Interviewer: The target is barrier-to-autointegration factor 1 from Pseudocrenilabrinae: SPATLQGPYSTQKHRTFVSEPMAGKPVTAVPGIGPTLGRELNREGISKASGLLGQYLVHDRNPQSFNQWVKRSSGANSHQANACTQAMKEWTDNNL

The starting binder is: DDDDELDALVEELERLLDYLARKFPGVDPDDIRRIKRHIREASKRGKRALLEIFVDALLDFLDHRKENKDAVKYLKKMGKKIKKRLQ

A model of the two together, with the target as the first chain:
């Protein structure tokens, strides 16, 4: 529906990610992270969703700082960086 | 009782993170300090799931190292032991 095109919060990938345990999930399970960005993050030593969460935490759960880091480290565009940042924020808000 | 076990696991994980920082020069000590703070905060709230996630992140980092084989082997062994105790 047109209403479901509001951004990353409404996708099934987003809803699944933020509602499930993170342990064991590949980094490509994170909203905004497809095969191309997953390969770039692997070069940085991140192959699991928990590794990306670790980076969010080293940025002190600051969404803006983490968003900029994702763009620099993986080449993500703003849409992709926003999606993974909001997923990390929501997951941590629910689980921390 | 359960708080004592969680505290022991946190201390073990913190020691592993310090060891990691010593053995891998690319690891920023400030990042380790921030991670430890989050681990302590999660521990005080009884959030065992976060500790497991940090152990998974450590194991993921180690899977990508090509150097310091003995340190990698030790850290993986100890990380897996902590993970089992968290489950």

Every structure and effect described here is predicted by a model, not measured.

The first candidate swaps Arg34Lys in binder helix 2 and Ala49Ile in helix 3. Arg34 only grazes target Val58 and Asp60, and Ala49 has no steady partner. Would these swaps disrupt predicted binding?

Designer: No, they enhance it, and this becomes the reference, the design we build on and compare against until another beats it. Lys34 rests against target Val58, hydrogen-bonds to its backbone and forms a salt bridge with target Asp60. Ile49 meets target Trp91. Either the polar pairing or the added hydrophobic contact could be responsible.

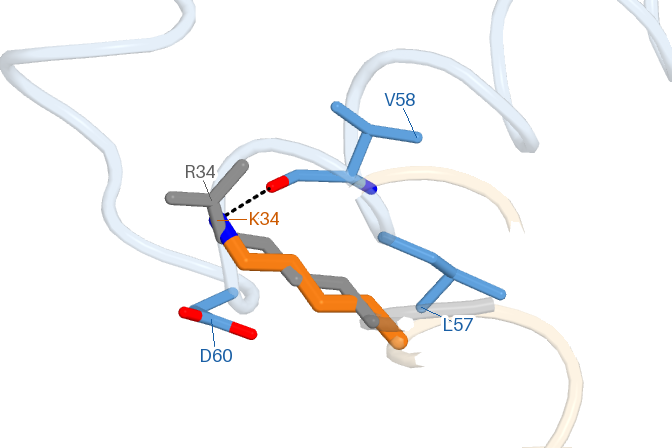
Arg34Lys near target Leu57, Val58 and Asp60, with the old side chain gray, the new one orange and target residues blue. These views use one predicted model apiece and draw its polar contacts as dashes; the text goes by what most predictions agree on, which may be fewer bonds.

Interviewer: Binder Asp31 lies against target Val58, and Leu50 against target Leu57 and Leu96. Do Asp31Ser and Leu50Tyr push predicted affinity up or down?

Designer: Down. Both new residues keep those partners, but binder Lys34 loses its hold on target Val58, which may explain the drop.

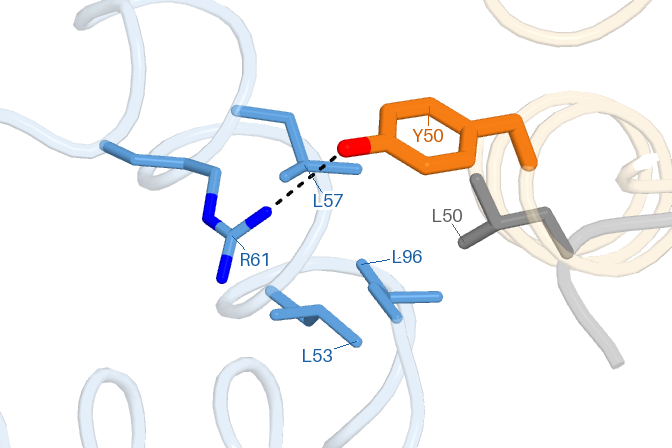
Leu50Tyr near target Leu57 and Leu96.

Interviewer: Now Leu50Tyr comes with Ile49Met, replacing the isoleucine on target Trp91. Is the modelled effect positive, negative or null?

Designer: Negative. Tyr50 again touches both target leucines, while Met49 leaves the tryptophan and just brushes target Asn95. That lost packing may matter, though both candidates containing Tyr50 also lose binder Lys34's hydrogen bond.

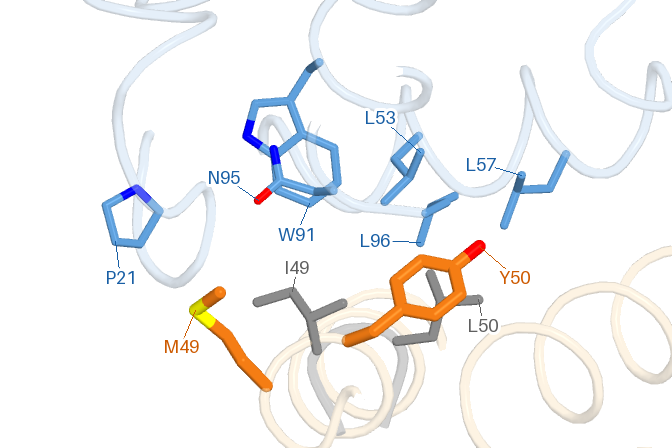
Leu50Tyr and Ile49Met near target Leu57, Trp91, Asn95 and Leu96.

Interviewer: Binder His38 hydrogen-bonds to the target backbone at Leu57, and binder Asp60 does so at Ser47 and Lys48. Would His38Val with Asp60Glu disrupt binding?

Designer: Yes, severely, in the prediction. No reliable pose emerges, so there are no new contacts to read. Valine's side chain cannot hydrogen-bond and glutamate may reach too far, so either could be at fault.

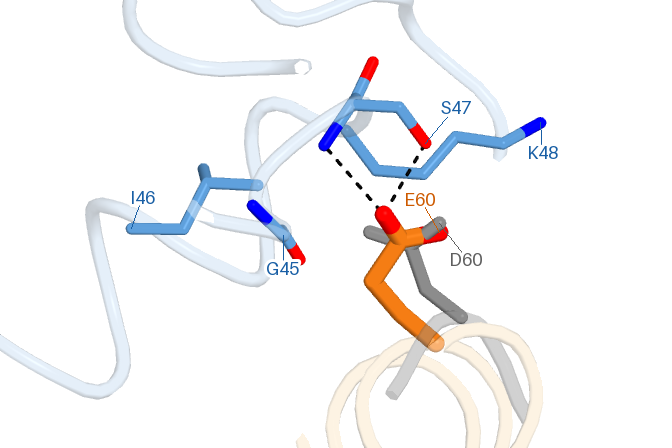
Asp60Glu near target Ser47 and Lys48.

Interviewer: Leu50Lys replaces the leucine on target Leu57 and Leu96, while Arg85Lys changes a helix 4 residue with no steady target contact. Which way does predicted affinity go?

Designer: Up, and both swaps join the reference. Neither lysine holds the target steadily, but the pose shifts, bringing binder Phe54 onto target Leu96 and binder Ala57 onto target Leu53. The benefit may come from that reseating.

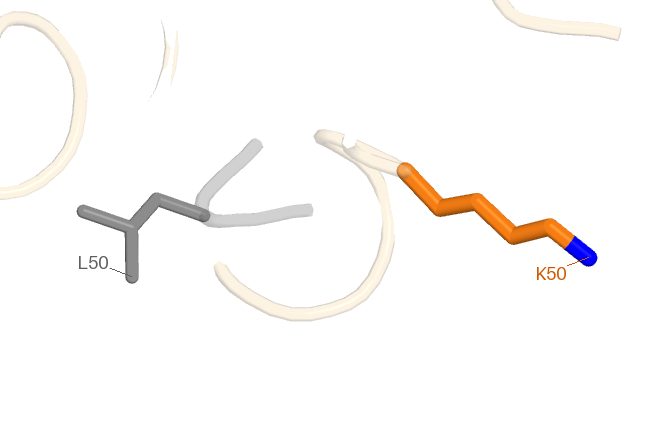
Leu50Lys, with the old binder laid onto the new pose.

Interviewer: Binder Val72, also in helix 4, has no regular target partner. Is the effect of Val72Ile positive, negative or null?

Designer: Negative, as modelled. Ile72 has none either, so the contacts don't explain it.

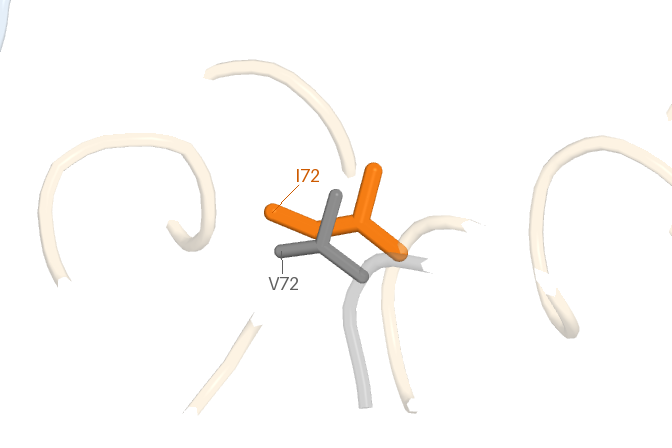
Val72Ile in the binder.

Interviewer: Binder Asp60 now touches target Lys48 and hydrogen-bonds to target Ser50. Would Asp60Trp disrupt binding?

Designer: Yes, predicted binding falls sharply, and the binder can't be placed with confidence. A bulky ring probably fits poorly where a small carboxylate accepts hydrogen bonds.

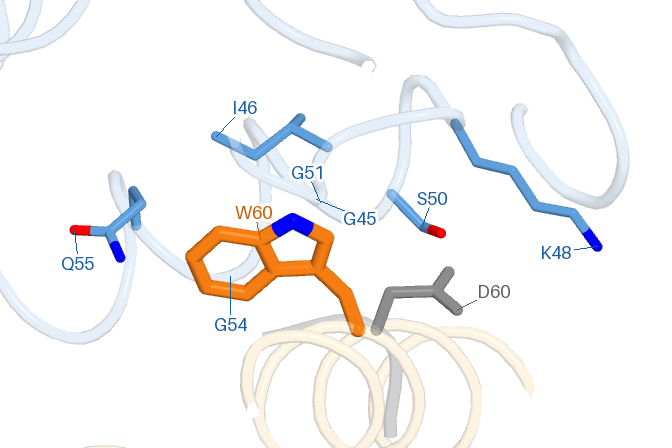
Asp60Trp near target Lys48, Ser50 and Gly51.

Interviewer: Binder His38 hydrogen-bonds to target Leu57 and Asp60, and His64, in a binder loop, touches target Gly45 and Ile46. Do His38Met and His64Glu raise or lower expected affinity?

Designer: They lower it greatly. In a shifted pose, Glu64 hydrogen-bonds to target Ser47 and Lys48, while Met38 keeps only its packing against target Leu57. The new bonds may not repay the loss of the histidine's.

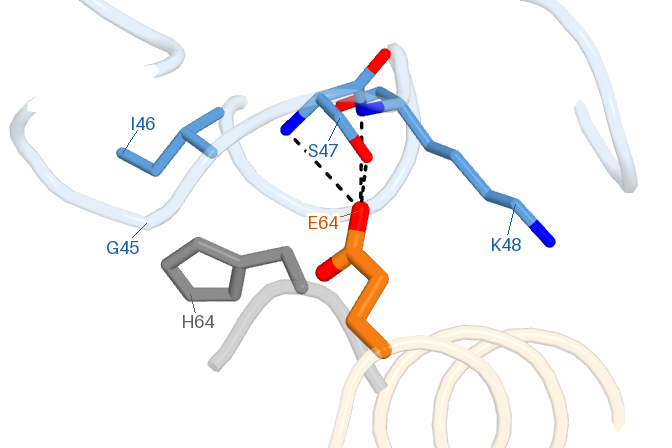
His64Glu near target Ser47 and Lys48, with the old binder overlaid on the new pose.

Interviewer: Binder Asp31 touches target Val58, and Ala57, in helix 3, touches target Leu53. What effect do Asp31Phe and Ala57Gln have?

Designer: A strongly negative one, by prediction. Phe31 merely skims target Gln55, and Gln57 lies on target Gly51 and Gly54. The binder shifts, losing Lys34's hydrogen bond and Ile35's contact with target Val58. Perhaps one or both larger side chains cannot fit the previous pose.

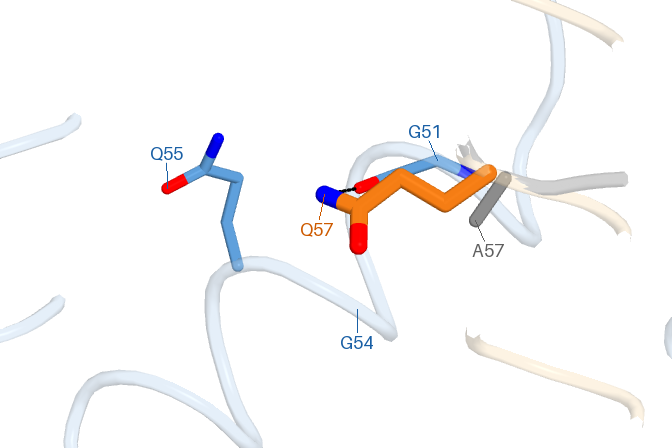
Ala57Gln near target Gly51, Gly54 and Gln55, with the old binder overlaid on the new pose.

Interviewer: Arg37, in binder helix 2, forms a salt bridge with target Asp60. Would Arg37Met disrupt binding?

Designer: Yes, it is predicted to weaken. Methionine hardly reaches that aspartate, and binder His38 loses its hydrogen bond to it too. The positive charge probably helps organize this polar patch.

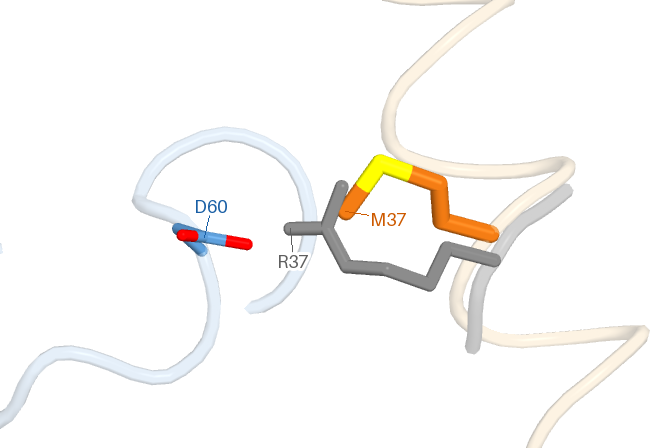
Arg37Met near target Asp60.

Interviewer: Back to binder Ala57, against target Leu53. I'd welcome your opinion on whether Ala57Val pushes predicted affinity up or down.

Designer: Up, by a lot, and it enters the reference. Val57 covers target Leu53 and Gly54. Glycine has no side chain, so a compact hydrophobic group plausibly fills the space above it. Binder Ile35 also gains target Leu57, and binder Asp60 hydrogen-bonds to the backbone of target Gly51.

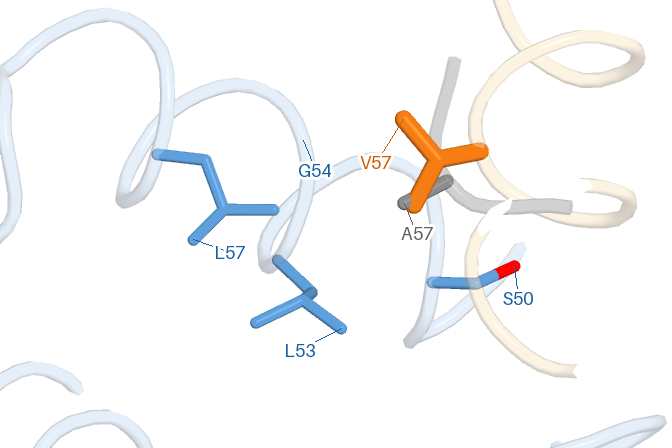
Ala57Val near target Leu53 and Gly54.

Interviewer: Binder Arg37 pairs with target Asp60, and His64 touches target Gly45. Are Arg37Asn and His64Thr together positive, negative or null?

Designer: Negative, in the model. Thr64 touches target Gly45 and Ile46, but Asn37 finds no lasting partner. Losing the salt bridge is again a likely cost, along with thinner packing by binder Ile53 and Val57.

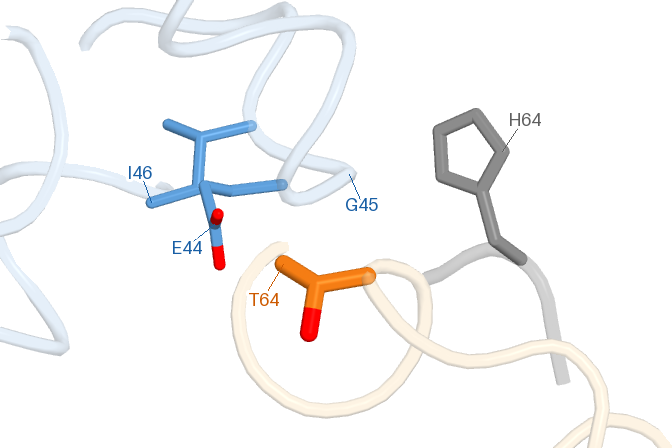
His64Thr near target Gly45 and Ile46, with the old binder overlaid on the new pose.

Interviewer: Binder Asp31 sits on target Val58, and Lys50 now reaches target Asn95. Would Asp31Glu with Lys50Leu disrupt binding?

Designer: Yes, the predicted loss is large. Glu31 keeps its partner and Leu50 returns to target Leu57, but the pose moves, and binder Ile35, His38 and Ile53 each give up some packing. Leucine may favor a poorer seating, though its effect isn't separated from glutamate's.

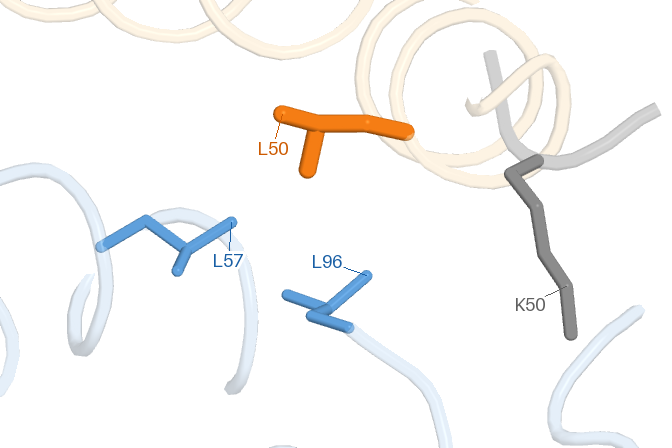
Lys50Leu near target Leu57 and Leu96, with the old binder overlaid on the new pose.

Interviewer: Ile53, in binder helix 3, nestles among target Met22, Leu53 and Trp91. Does Ile53Leu move computed affinity up or down?

Designer: Far down. The leucine keeps only target Trp91, and binder Val57 loses target Gly54. The two side chains are the same size, so this hydrophobic patch seems sensitive to where they branch.

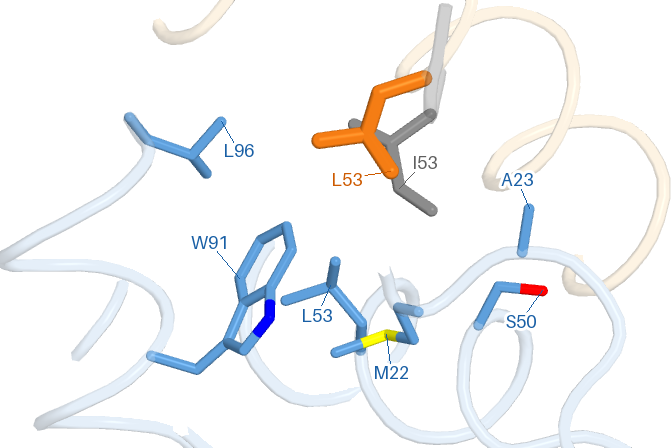
Ile53Leu near target Met22, Leu53 and Trp91.

Interviewer: Leu6, in binder helix 1, makes no lasting target contact. Is Leu6Asp positive, negative or null?

Designer: Strongly negative, as predicted. Asp6 stays off the target too, yet binder Ile53 loses target Met22 and Leu53. A charge may disturb the packing of the binder's own helices, but that is an inference.

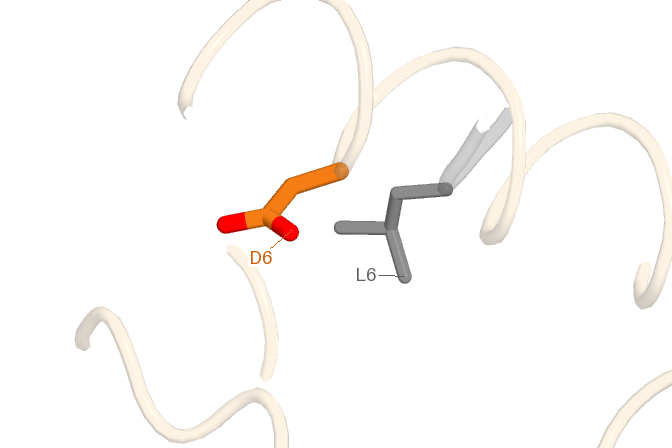
Leu6Asp in the binder.

Interviewer: Binder His38 touches target Leu57 and Arg61, hydrogen-bonding to the former, and Ile53 occupies its hydrophobic patch. Would His38Phe with Ile53Phe disrupt binding?

Designer: Yes, predicted binding suffers badly. Both rings keep the old neighbors, with Phe38 adding target Leu96 and Phe53 adding target Ser50. But the hydrogen bond goes, and binder Ile35, Phe54 and Val57 lose contacts, so the extra bulk may prop the surfaces apart.

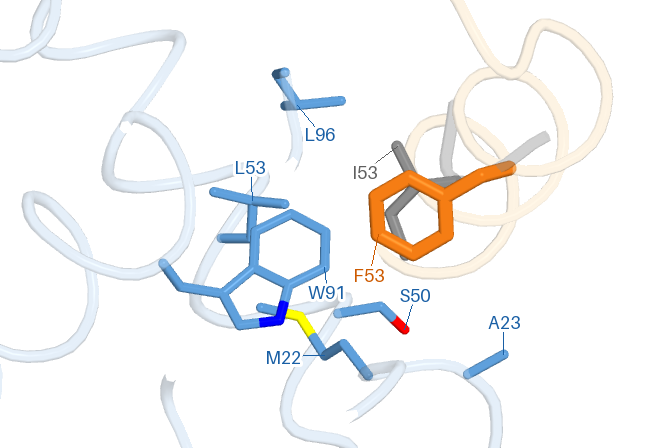
Ile53Phe near target Met22, Ser50, Leu53 and Trp91.

Interviewer: Binder Asp31 and Lys34 both touch target Val58, the lysine also bonding to its backbone. Where do Asp31Pro and Lys34Gln send predicted affinity?

Designer: Steeply down. Pro31 stays on that valine, but Gln34 rests on target Asp60 instead, and binder Ile35 lets go of the valine too. A looser hold by helix 2 is the likely cause.

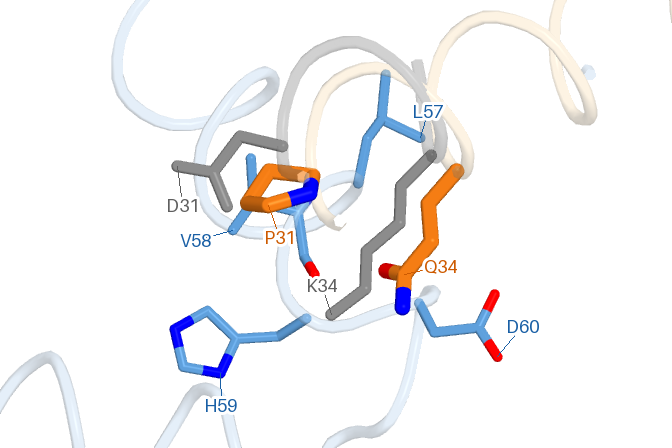
Lys34Gln and Asp31Pro near target Val58 and Asp60.

Interviewer: Asp63, in a binder loop, touches target Gly45 and hydrogen-bonds to target Ser47. What is the effect of Asp63Ser together with Asp31Trp, at the position on target Val58?

Designer: Negative, by prediction. Ser63 has no stable partner, perhaps being too short. Trp31 keeps target Val58, but binder Lys34 and Ile35 lose it. Either site could account for the decline.

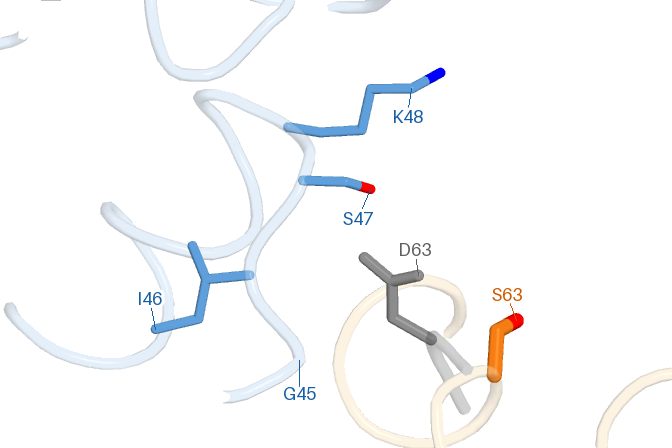
Asp63Ser near target Gly45 and Ser47.

Interviewer: Arg45, in binder helix 2, hydrogen-bonds to the backbone of target Leu96. Would Arg45Pro disrupt binding when paired with Asp31Val, again beside target Val58?

Designer: Yes, heavily, in the model. Val31 keeps its partner, but Pro45 has none, and contacts from binder Ile35 and Asp63 fall away. Proline cannot donate that hydrogen bond and may distort the helix, though the valine could contribute too.

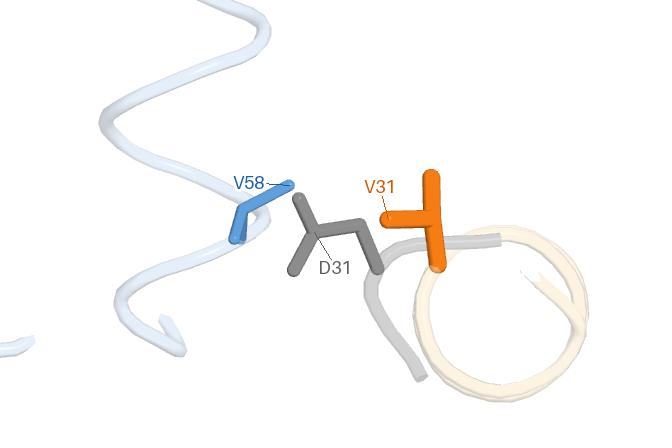
Asp31Val near target Val58.

Interviewer: Which design comes out best overall?

Designer: The one carrying Arg34Lys, Ala49Ile, Leu50Lys, Ala57Val and Arg85Lys. Its interface is confidently modelled, and it is predicted to bind far better than the start.

Its sequence is: DDDDELDALVEELERLLDYLARKFPGVDPDDIRKIKRHIREASKRGKRIKLEIFVDVLLDFLDHRKENKDAVKYLKKMGKKIKKKLQ

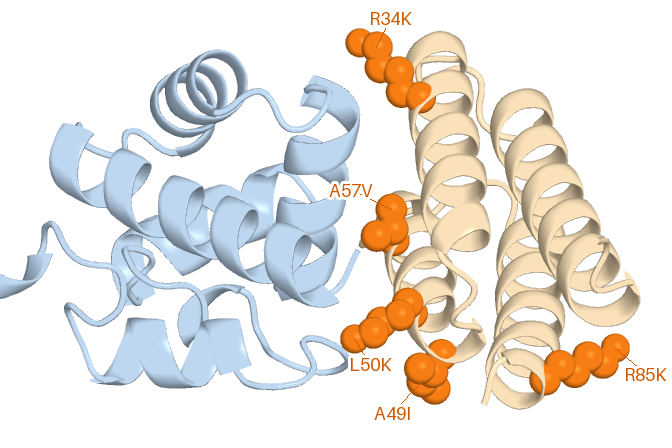
The final complex, with the target pale blue, the binder pale orange and side chains that differ from the start as orange spheres.

Interviewer: What does this target want from a binder?

Designer: The predictions favor compact, branched hydrophobic residues in helix 3: Ile53 against target Met22, Leu53 and Trp91, and Val57 over target Leu53 and Gly54. Single swaps support both. Beside them, binder Phe54 covers target Leu57 and Leu96, though it is never varied.

Around that center they favor polar anchors, most clearly a positive Arg37 facing target Asp60, and a small, acidic binder Asp60 at target Ser50 and Gly51. Binder Lys34, His38, Arg45 and Asp63 hydrogen-bond to the target backbone and look worth keeping, as do Asp31, Ile49 and Lys50, but that evidence comes from paired swaps.

They disfavor leucine at binder position 53, bulk at 60, losing the charge at 37, and an acid in place of Leu6, even away from the interface. New contacts at a swapped residue often fail to pay when established ones are lost elsewhere.